Designing a minibinder against a Ramlibacter carboxypeptidase regulatory-like domain-containing protein

Target sequence, possibly one domain of the protein: MMKQYLILAVLCQAAALACAQSAPAARGDASAAKFVCGGVGQDEQEKFKHDAASHNALVTFATPGGAYVAGVDVKVSDSGGKLLTQGRCEGPLMLLDVPGSGRFRIDAAYGGQQQGKDVQLGGSTPARISFVWNAR

Starting minibinder: DENNLTAEILSAKLDGDTINLELKVTDDEVAVAAVKKGDMYYGHAVFKYQGLKLAILVDVKKDGDEVTAYHYLATPDGPRLFAESKAKLQ

This is the structural model for those sequences.
């Protein structure tokens, strides 16, 4: 036979006197932007794809046929054009973190070709960004 | 474009749990250290193809002194086999 205990919850009043303290909103700071590159080997490719959930973006470099491309030079800038970070990505996969949220510019260069994308970053889901390179 | 890829083993040398390969991948020569996991050896490298650096994955099966290498392009959708090659260990 089932035993049931019904306990009625008593109303709990909470009065919080909040001193309105205006904390400045966290600003994006150039010193906070960073990226890591990798993913030439299969284990690292799987790790980067898994880790994307904890970063602002996963960036992929590939041919139209889908072959992963390594050695792309990358620059990331804020909406005002300020350079936040740059470097050579020695693997086809890049995990990117930026300060705060907003619009950012990713410029990618390989073999004298340059591409750029404006992207929204810092939201609740990571961005997935692809740059496509033609063999020539 | 990527339909013309080839791969050939130039040399294969066993050193403990590693098979050190010298490969010719189309027009580029690359070194791969394939490390044993279970019954297979796994390695990777980048190779030059038509002005790009592409990722290659190499799976190696050893049967006595004979090795068979399976060569894949690494792609966002997983490995894509493009060549199979055989050689004798040195």
């Amino acid at each position: 036979m089932m035993k049931q205990y019904l306990i009625l919850a008593v109303l709990c009043q909470a009065a919080a006197l909040a001193c309105a303290q205006s904390a400045p909103a966290a600003r994006g700071d150039a010193s906070a932007a960073k990226f890591v590159c990798g993913g030439v080997g299969q284990d690292e490719q799987e790790k980067f794809k898994h880790d994307a959930a904890s970063h602002n973006a996963l960036v992929t470099f590939a041919t139209p046929g889908g072959a992963y491309v390594a050695g792309v030079d990358v620059k990331v800038s804020d909406s005002g054009g300020k350079l936040l970070t740059q470097g050579r990505c020695e693997g086809p996969l890049m995990l990117l973190d930026v300060p705060g949220s907003g619009r950012f510019r990713i410029d990618a260069a390989y073999g004298g070709q340059q591409q750029g994308k404006d992207v929204q970053l810092g939201g609740s889901t990571p961005a997935r960004i692809s740059f496509v390179w033609n063999a020539r | 474009d990527e339909n013309n890829l080839t791969a050939e083993i130039l040399s294969a040398k066993l050193d403990g749990d590693t098979i050190n390969l010298e490969l010719k991948v189309t027009d580029d020569e690359v070194a791969v250290a394939a490390v044993k996991k279970g019954d297979m050896y796994y390695g990777h490298a980048v190779f030059k193809y038509q002005g790009l650096k592409l990722a290659i994955l190499v799976d190696v099966k050893k049967d006595g002194d004979e090795v068979t290498a399976y060569h894949y392009l690494a792609t966002p959708d997983g490995p894509r086999l493009f060549a199979e090659s055989k050689a004798k260990l040195q």

None of these binders has been made or tested, so every structure and effect on binding is a prediction.

Trial 1. Q: The starting design is the first reference, the design to beat. Its L54, on strand 5, rests against target A67. What does L54->V do? A: Predicted affinity decreases sharply, and no reliable binding pose emerges. Valine is shorter and branches nearer the backbone, so it may not fill the space leucine occupies.

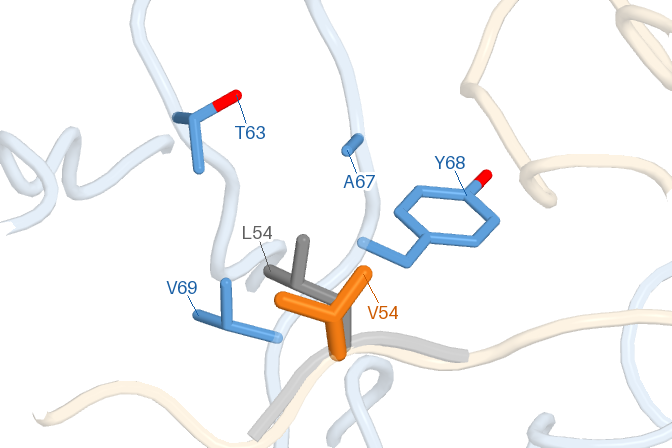
L54->V near target A67, Y68 and V69, with the old side chain gray, the new one orange and target residues blue. Here and below, any dashes link polar atoms that lie close in one sampled model; the text follows the consensus of the predictions, so the two can differ.

Trial 2. Q: Binder L52, on the same strand, nestles against target V69, Y110 and A135. How does L52->H fare? A: It ranks far lower. Histidine reaches target T63 and W133 and hydrogen-bonds to Y110 and the A135 backbone. However, the V69 contact goes, as does a backbone hydrogen bond between binder Q50 and target R136, and binder K53 now lies near the target's likewise positive R88. The ring probably fits this largely hydrophobic patch only by shifting its neighbors.

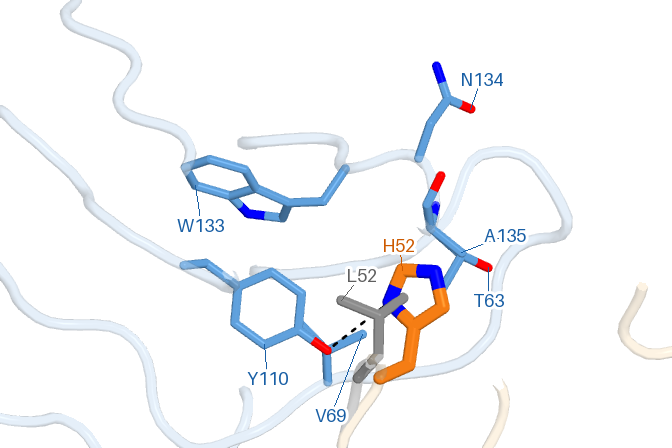
L52->H among target V69, Y110, W133 and A135.

Trial 3. Q: The binder's loop residue E2 hydrogen-bonds to target T63 and lies against T63 and A67. What follows from E2->A? A: The design is predicted to bind much more weakly. Alanine makes no lasting contact with the target, presumably because it has neither glutamate's reach nor its carboxylate.

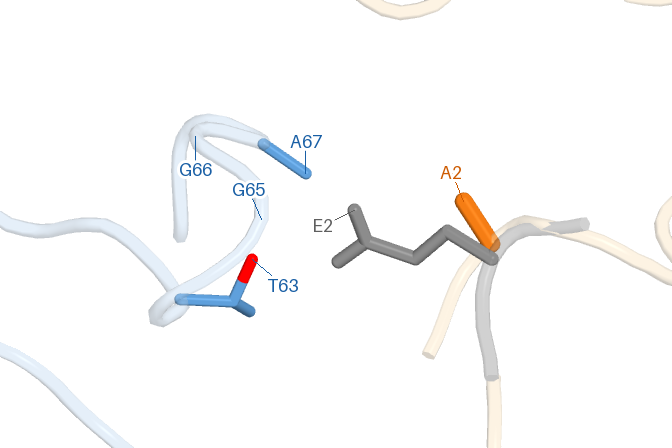
E2->A beside target T63 and A67.

Trial 4. Q: What happens with L52->F, which puts a nonpolar ring where the binder's leucine meets target V69, Y110 and A135? A: Predicted affinity falls steeply. Phenylalanine keeps those partners and adds T63, W133 and N134, while the binder's G51 backbone bonds to Y110. Yet the Q50 bond to target R136 disappears again. Both rings seem to displace the adjoining binder loop, and touching more residues does not compensate.

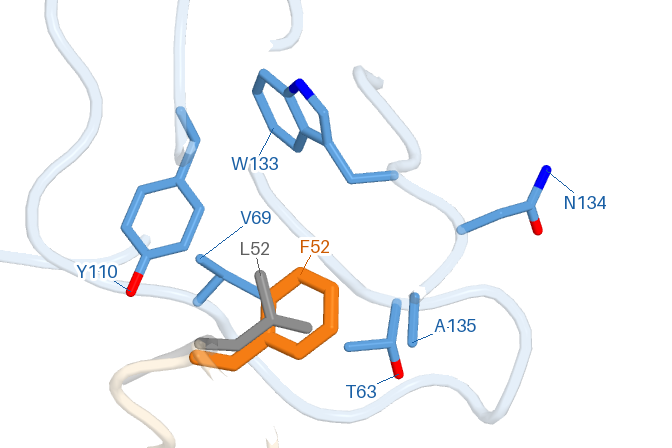
L52->F among target T63, V69, Y110, W133, N134 and A135.

Trial 5. Q: L54->A trims the binder side chain touching target A67 to a methyl group. What is the effect? A: This design ranks far below the reference and has no dependable pose. As with valine, lost hydrophobic bulk is a plausible cause.

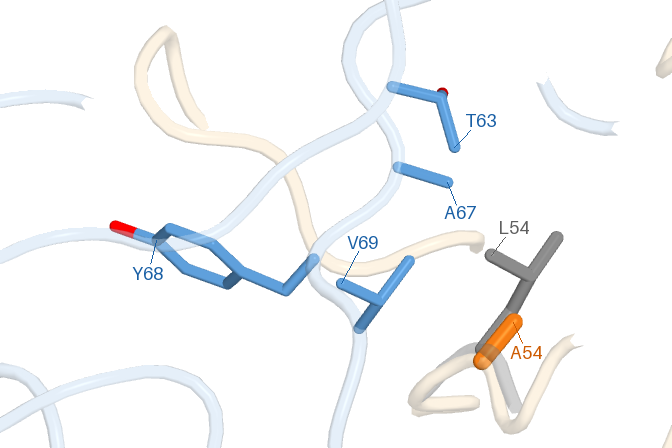
L54->A near target A67 and V69.

Trial 6. Q: E2->Q keeps the size of the binder residue bonded to target T63 but removes its charge. How does it compare? A: Much weaker binding is predicted, with no convincing placement on the target. Length alone appears insufficient, and the carboxylate may be the better hydrogen-bond acceptor for T63.

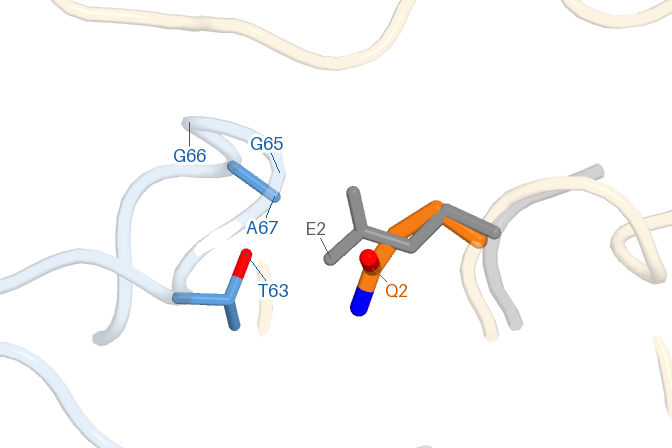
E2->Q beside target T63, G66 and A67.

Trial 7. Q: Binder A74, on strand 6, touches target Y68 and pairs with it through a backbone hydrogen bond. What does A74->K bring? A: A large decrease in predicted affinity. The complex cannot be modelled with confidence, but a long, charged side chain may be hard to accommodate where the backbones approach so closely.

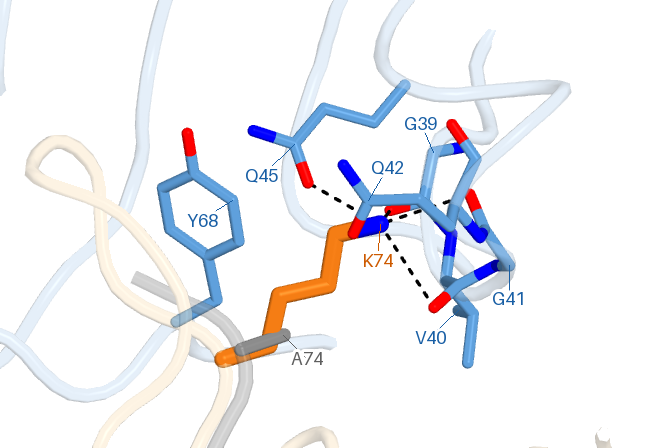
A74->K near target V40, Q42, Q45 and Y68.

Trial 8. Q: Binder L57, on strand 5, covers target G41 and Q42. Where does L57->F rank? A: Far lower, and its position on the target is uncertain. A broad, rigid ring may crowd this stretch, where glycine leaves the target's backbone exposed.

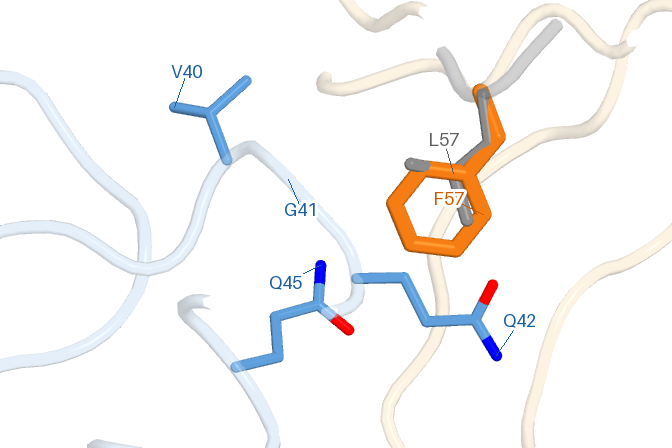
L57->F beside target G41 and Q42.

Trial 9. Q: E2->R reverses the charge of the binder residue that meets target T63 and A67. What results? A: The design is predicted to bind far more weakly, and arginine finds no stable partner on the target. Alanine, glutamine and arginine all lack the carboxylate, which suggests that this group is what matters.

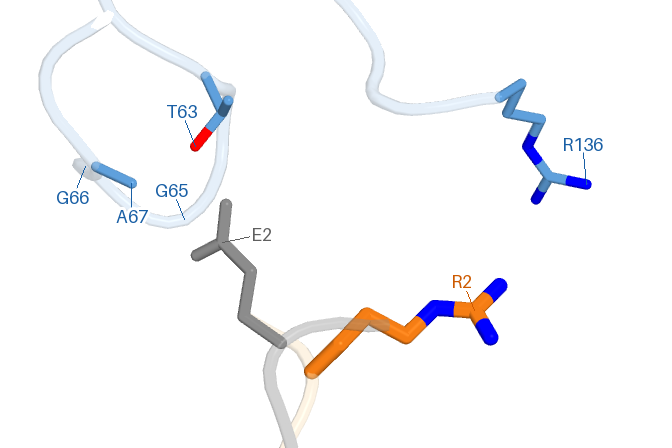
E2->R near target T63, A67 and R136.

Trial 10. Q: How does L57->M change things where the binder's leucine lies over target G41 and Q42? A: Predicted affinity is essentially unchanged, and the reference stays. Methionine keeps both contacts. Flexible and close to leucine in volume, it can probably adapt where phenylalanine cannot.

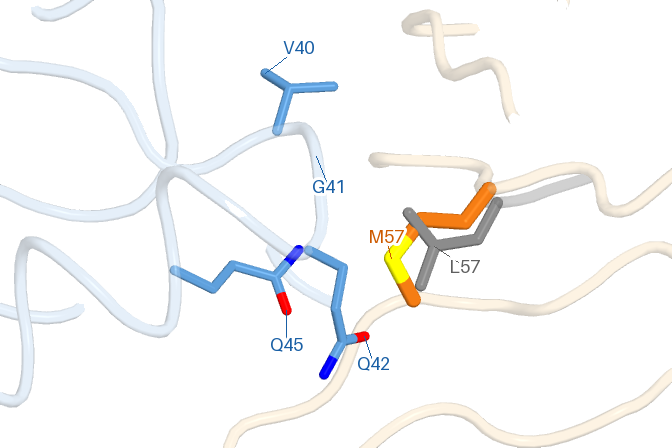
L57->M beside target G41 and Q42.

Trial 11. Q: Binder K53, on strand 5, leans on target A70, while its backbone hydrogen-bonds to A70 and Y110. What comes of K53->R? A: Predicted affinity increases, and this design becomes the reference. Arginine keeps both backbone bonds, adds a hydrogen bond to the target's G71 backbone and lies against Y110. Binder G51 also gains a backbone bond to Y110. The added hydrogen bonding and packing likely outweigh any repulsion from the nearby target R88.

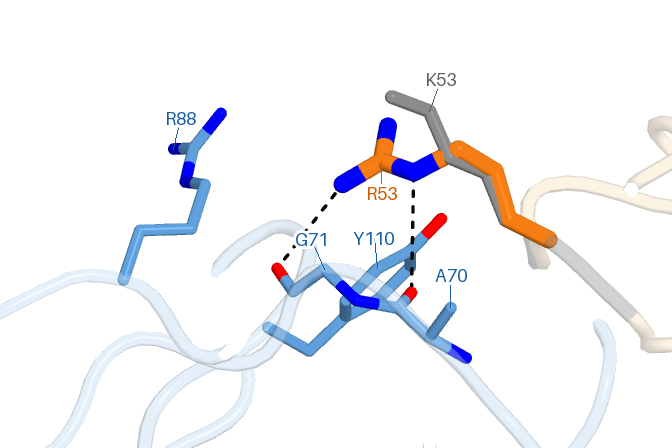
K53->R among target A70, G71, R88 and Y110.

Trial 12. Q: In the new reference, binder L54 still touches target A67. What does the polar substitution L54->N do? A: It ranks much lower, without a trustworthy pose. Asparagine, like valine and alanine, offers less hydrophobic bulk. One contact with A67 hardly explains such sensitivity, so leucine may also support the binder's own fold.

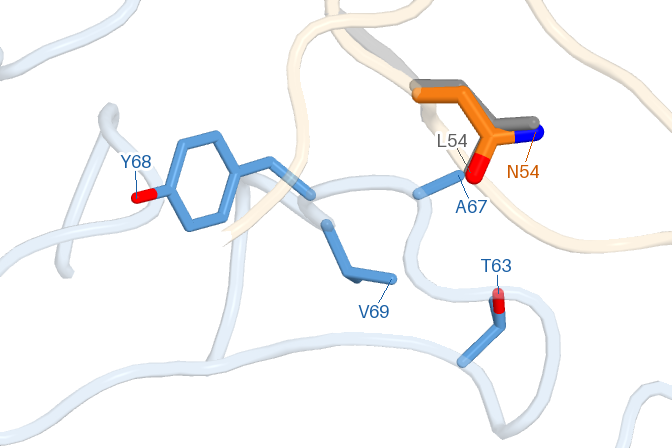
L54->N near target A67, Y68 and V69.

Trial 13. Q: Binder P76, in the loop after strand 6, sits against target G66 and Y68, and its backbone hydrogen-bonds to target K49. What is the outcome of P76->V? A: The design is predicted to bind much more tightly and takes over as the reference. Valine still touches G66 and Y68 but trades the K49 bond for a backbone-to-backbone bond with G66. Binder T75 now meets target A67, and binder L52 meets N134, while the bonds from binder A55 and R80 to the target's Y68 and G65 backbones are lost. Proline has no backbone NH, so supplying one may let the loop pair more closely with the target.

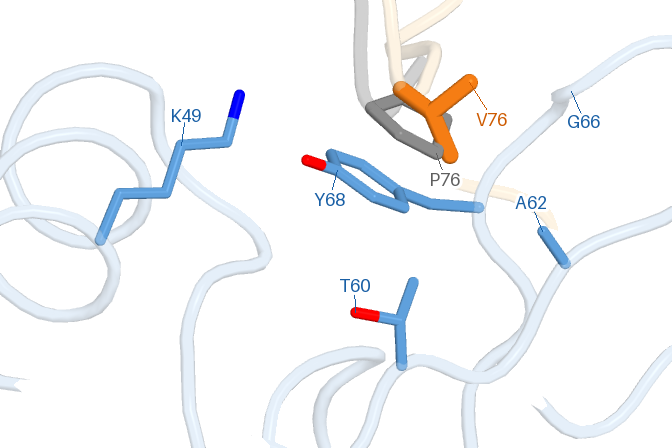
P76->V near target K49, G66 and Y68.

Trial 14. Q: Binder E22, on strand 2, has no persistent contact with the target. What does E22->Q change? A: The design ranks about level with the reference, which is retained. Glutamine makes no lasting contact either. Unlike at position 2, the charge seems dispensable, probably because it lies away from the interface.

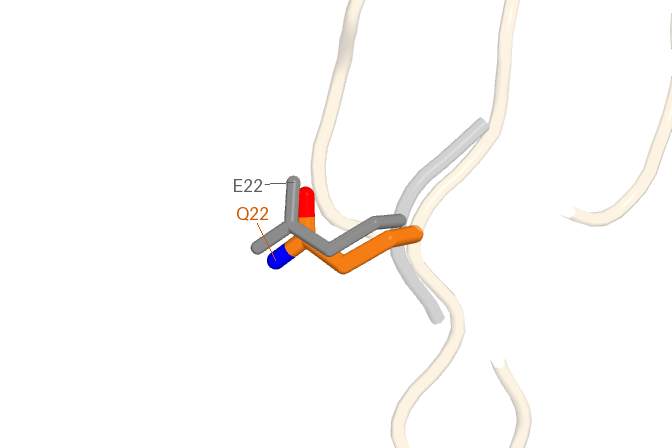
E22->Q, with no target residue close enough to be drawn.

Trial 15. Q: Binder A45, on strand 4, only grazes target V40. How does A45->G turn out? A: Predicted affinity holds roughly steady, so the substitution is not carried forward. Glycine remains at the fringe of V40. Binder A55 regains its backbone bond with target Y68, while binder L52 loses touch with N134. The methyl group apparently contributes little.

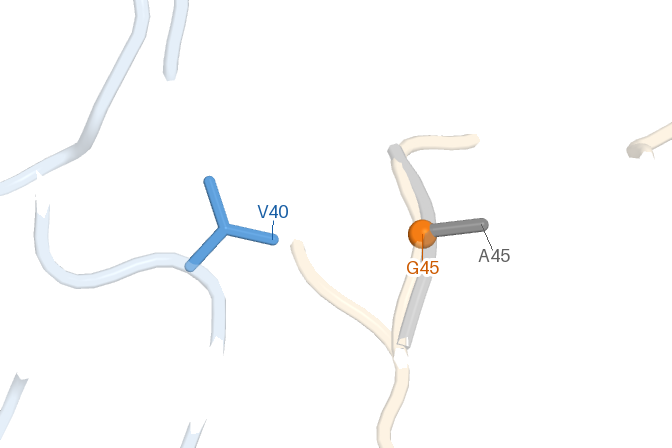
A45->G near target V40.

Trial 16. Q: The reference's R53 hydrogen-bonds to the target's A70 and G71 backbones, lies against Y110 and sits near R88. What about R53->N? A: It is predicted to bind about as tightly, and the reference stands. Asparagine gives up the G71 bond but avoids the like charge of R88. It keeps the bonds to A70, touches A70 and Y110, and adds a side-chain hydrogen bond to Y110. These changes may balance out, suggesting that hydrogen bonding and packing matter more here than positive charge.

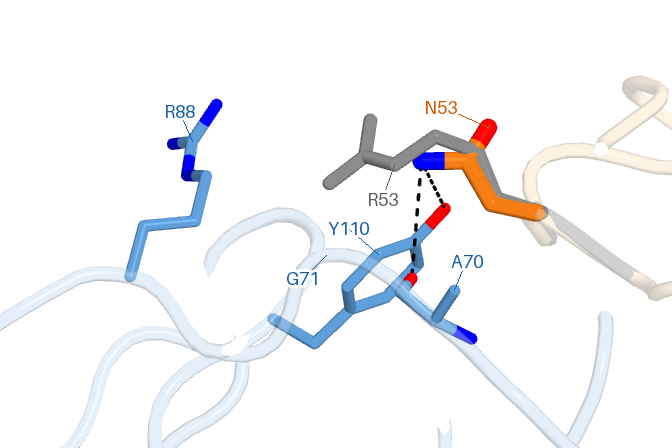
R53->N among target A70, G71, R88 and Y110.

The best design overall carries K53->R/P76->V and ranks far higher than the start, with a confidently predicted interface.

Final minibinder: DENNLTAEILSAKLDGDTINLELKVTDDEVAVAAVKKGDMYYGHAVFKYQGLRLAILVDVKKDGDEVTAYHYLATVDGPRLFAESKAKLQ

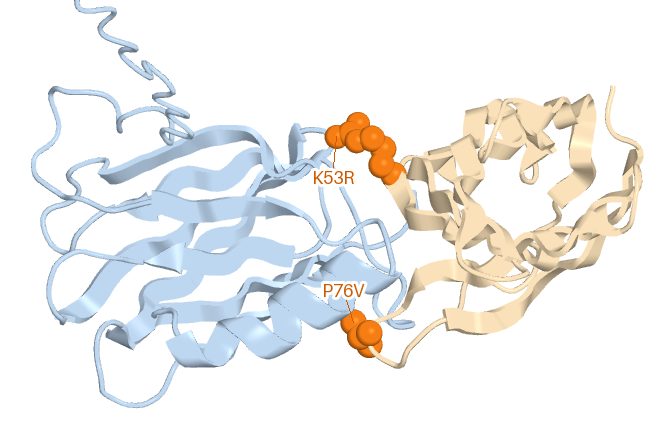
The final complex, with the target pale blue, the binder pale orange and the side chains that differ from the start as orange spheres.

The predictions favor a binder that follows the target's exposed backbone from G66 to A70, pairing binder position 76 with G66, 74 with Y68 and 53 with A70. Valine is strongly preferred to proline at 76, and small alanine to lysine at 74. Position 53 does best with a side chain that hydrogen-bonds to the target and packs against Y110, as arginine and asparagine both do.

Around this pairing, the predictions favor glutamate at binder position 2 for target T63, leucine at 52 for Y110 and A135, leucine at 54, and leucine or methionine at 57 over G41 and Q42. Binder H44, V46 and A55 cover target V40, and binder K37 forms a salt bridge with target D43, although these positions are not varied. Positions 22 and 45 tolerate the small changes tried. The changes to avoid are aromatic rings at 52 or 57, smaller or polar residues at 54, and loss of the carboxylate at 2.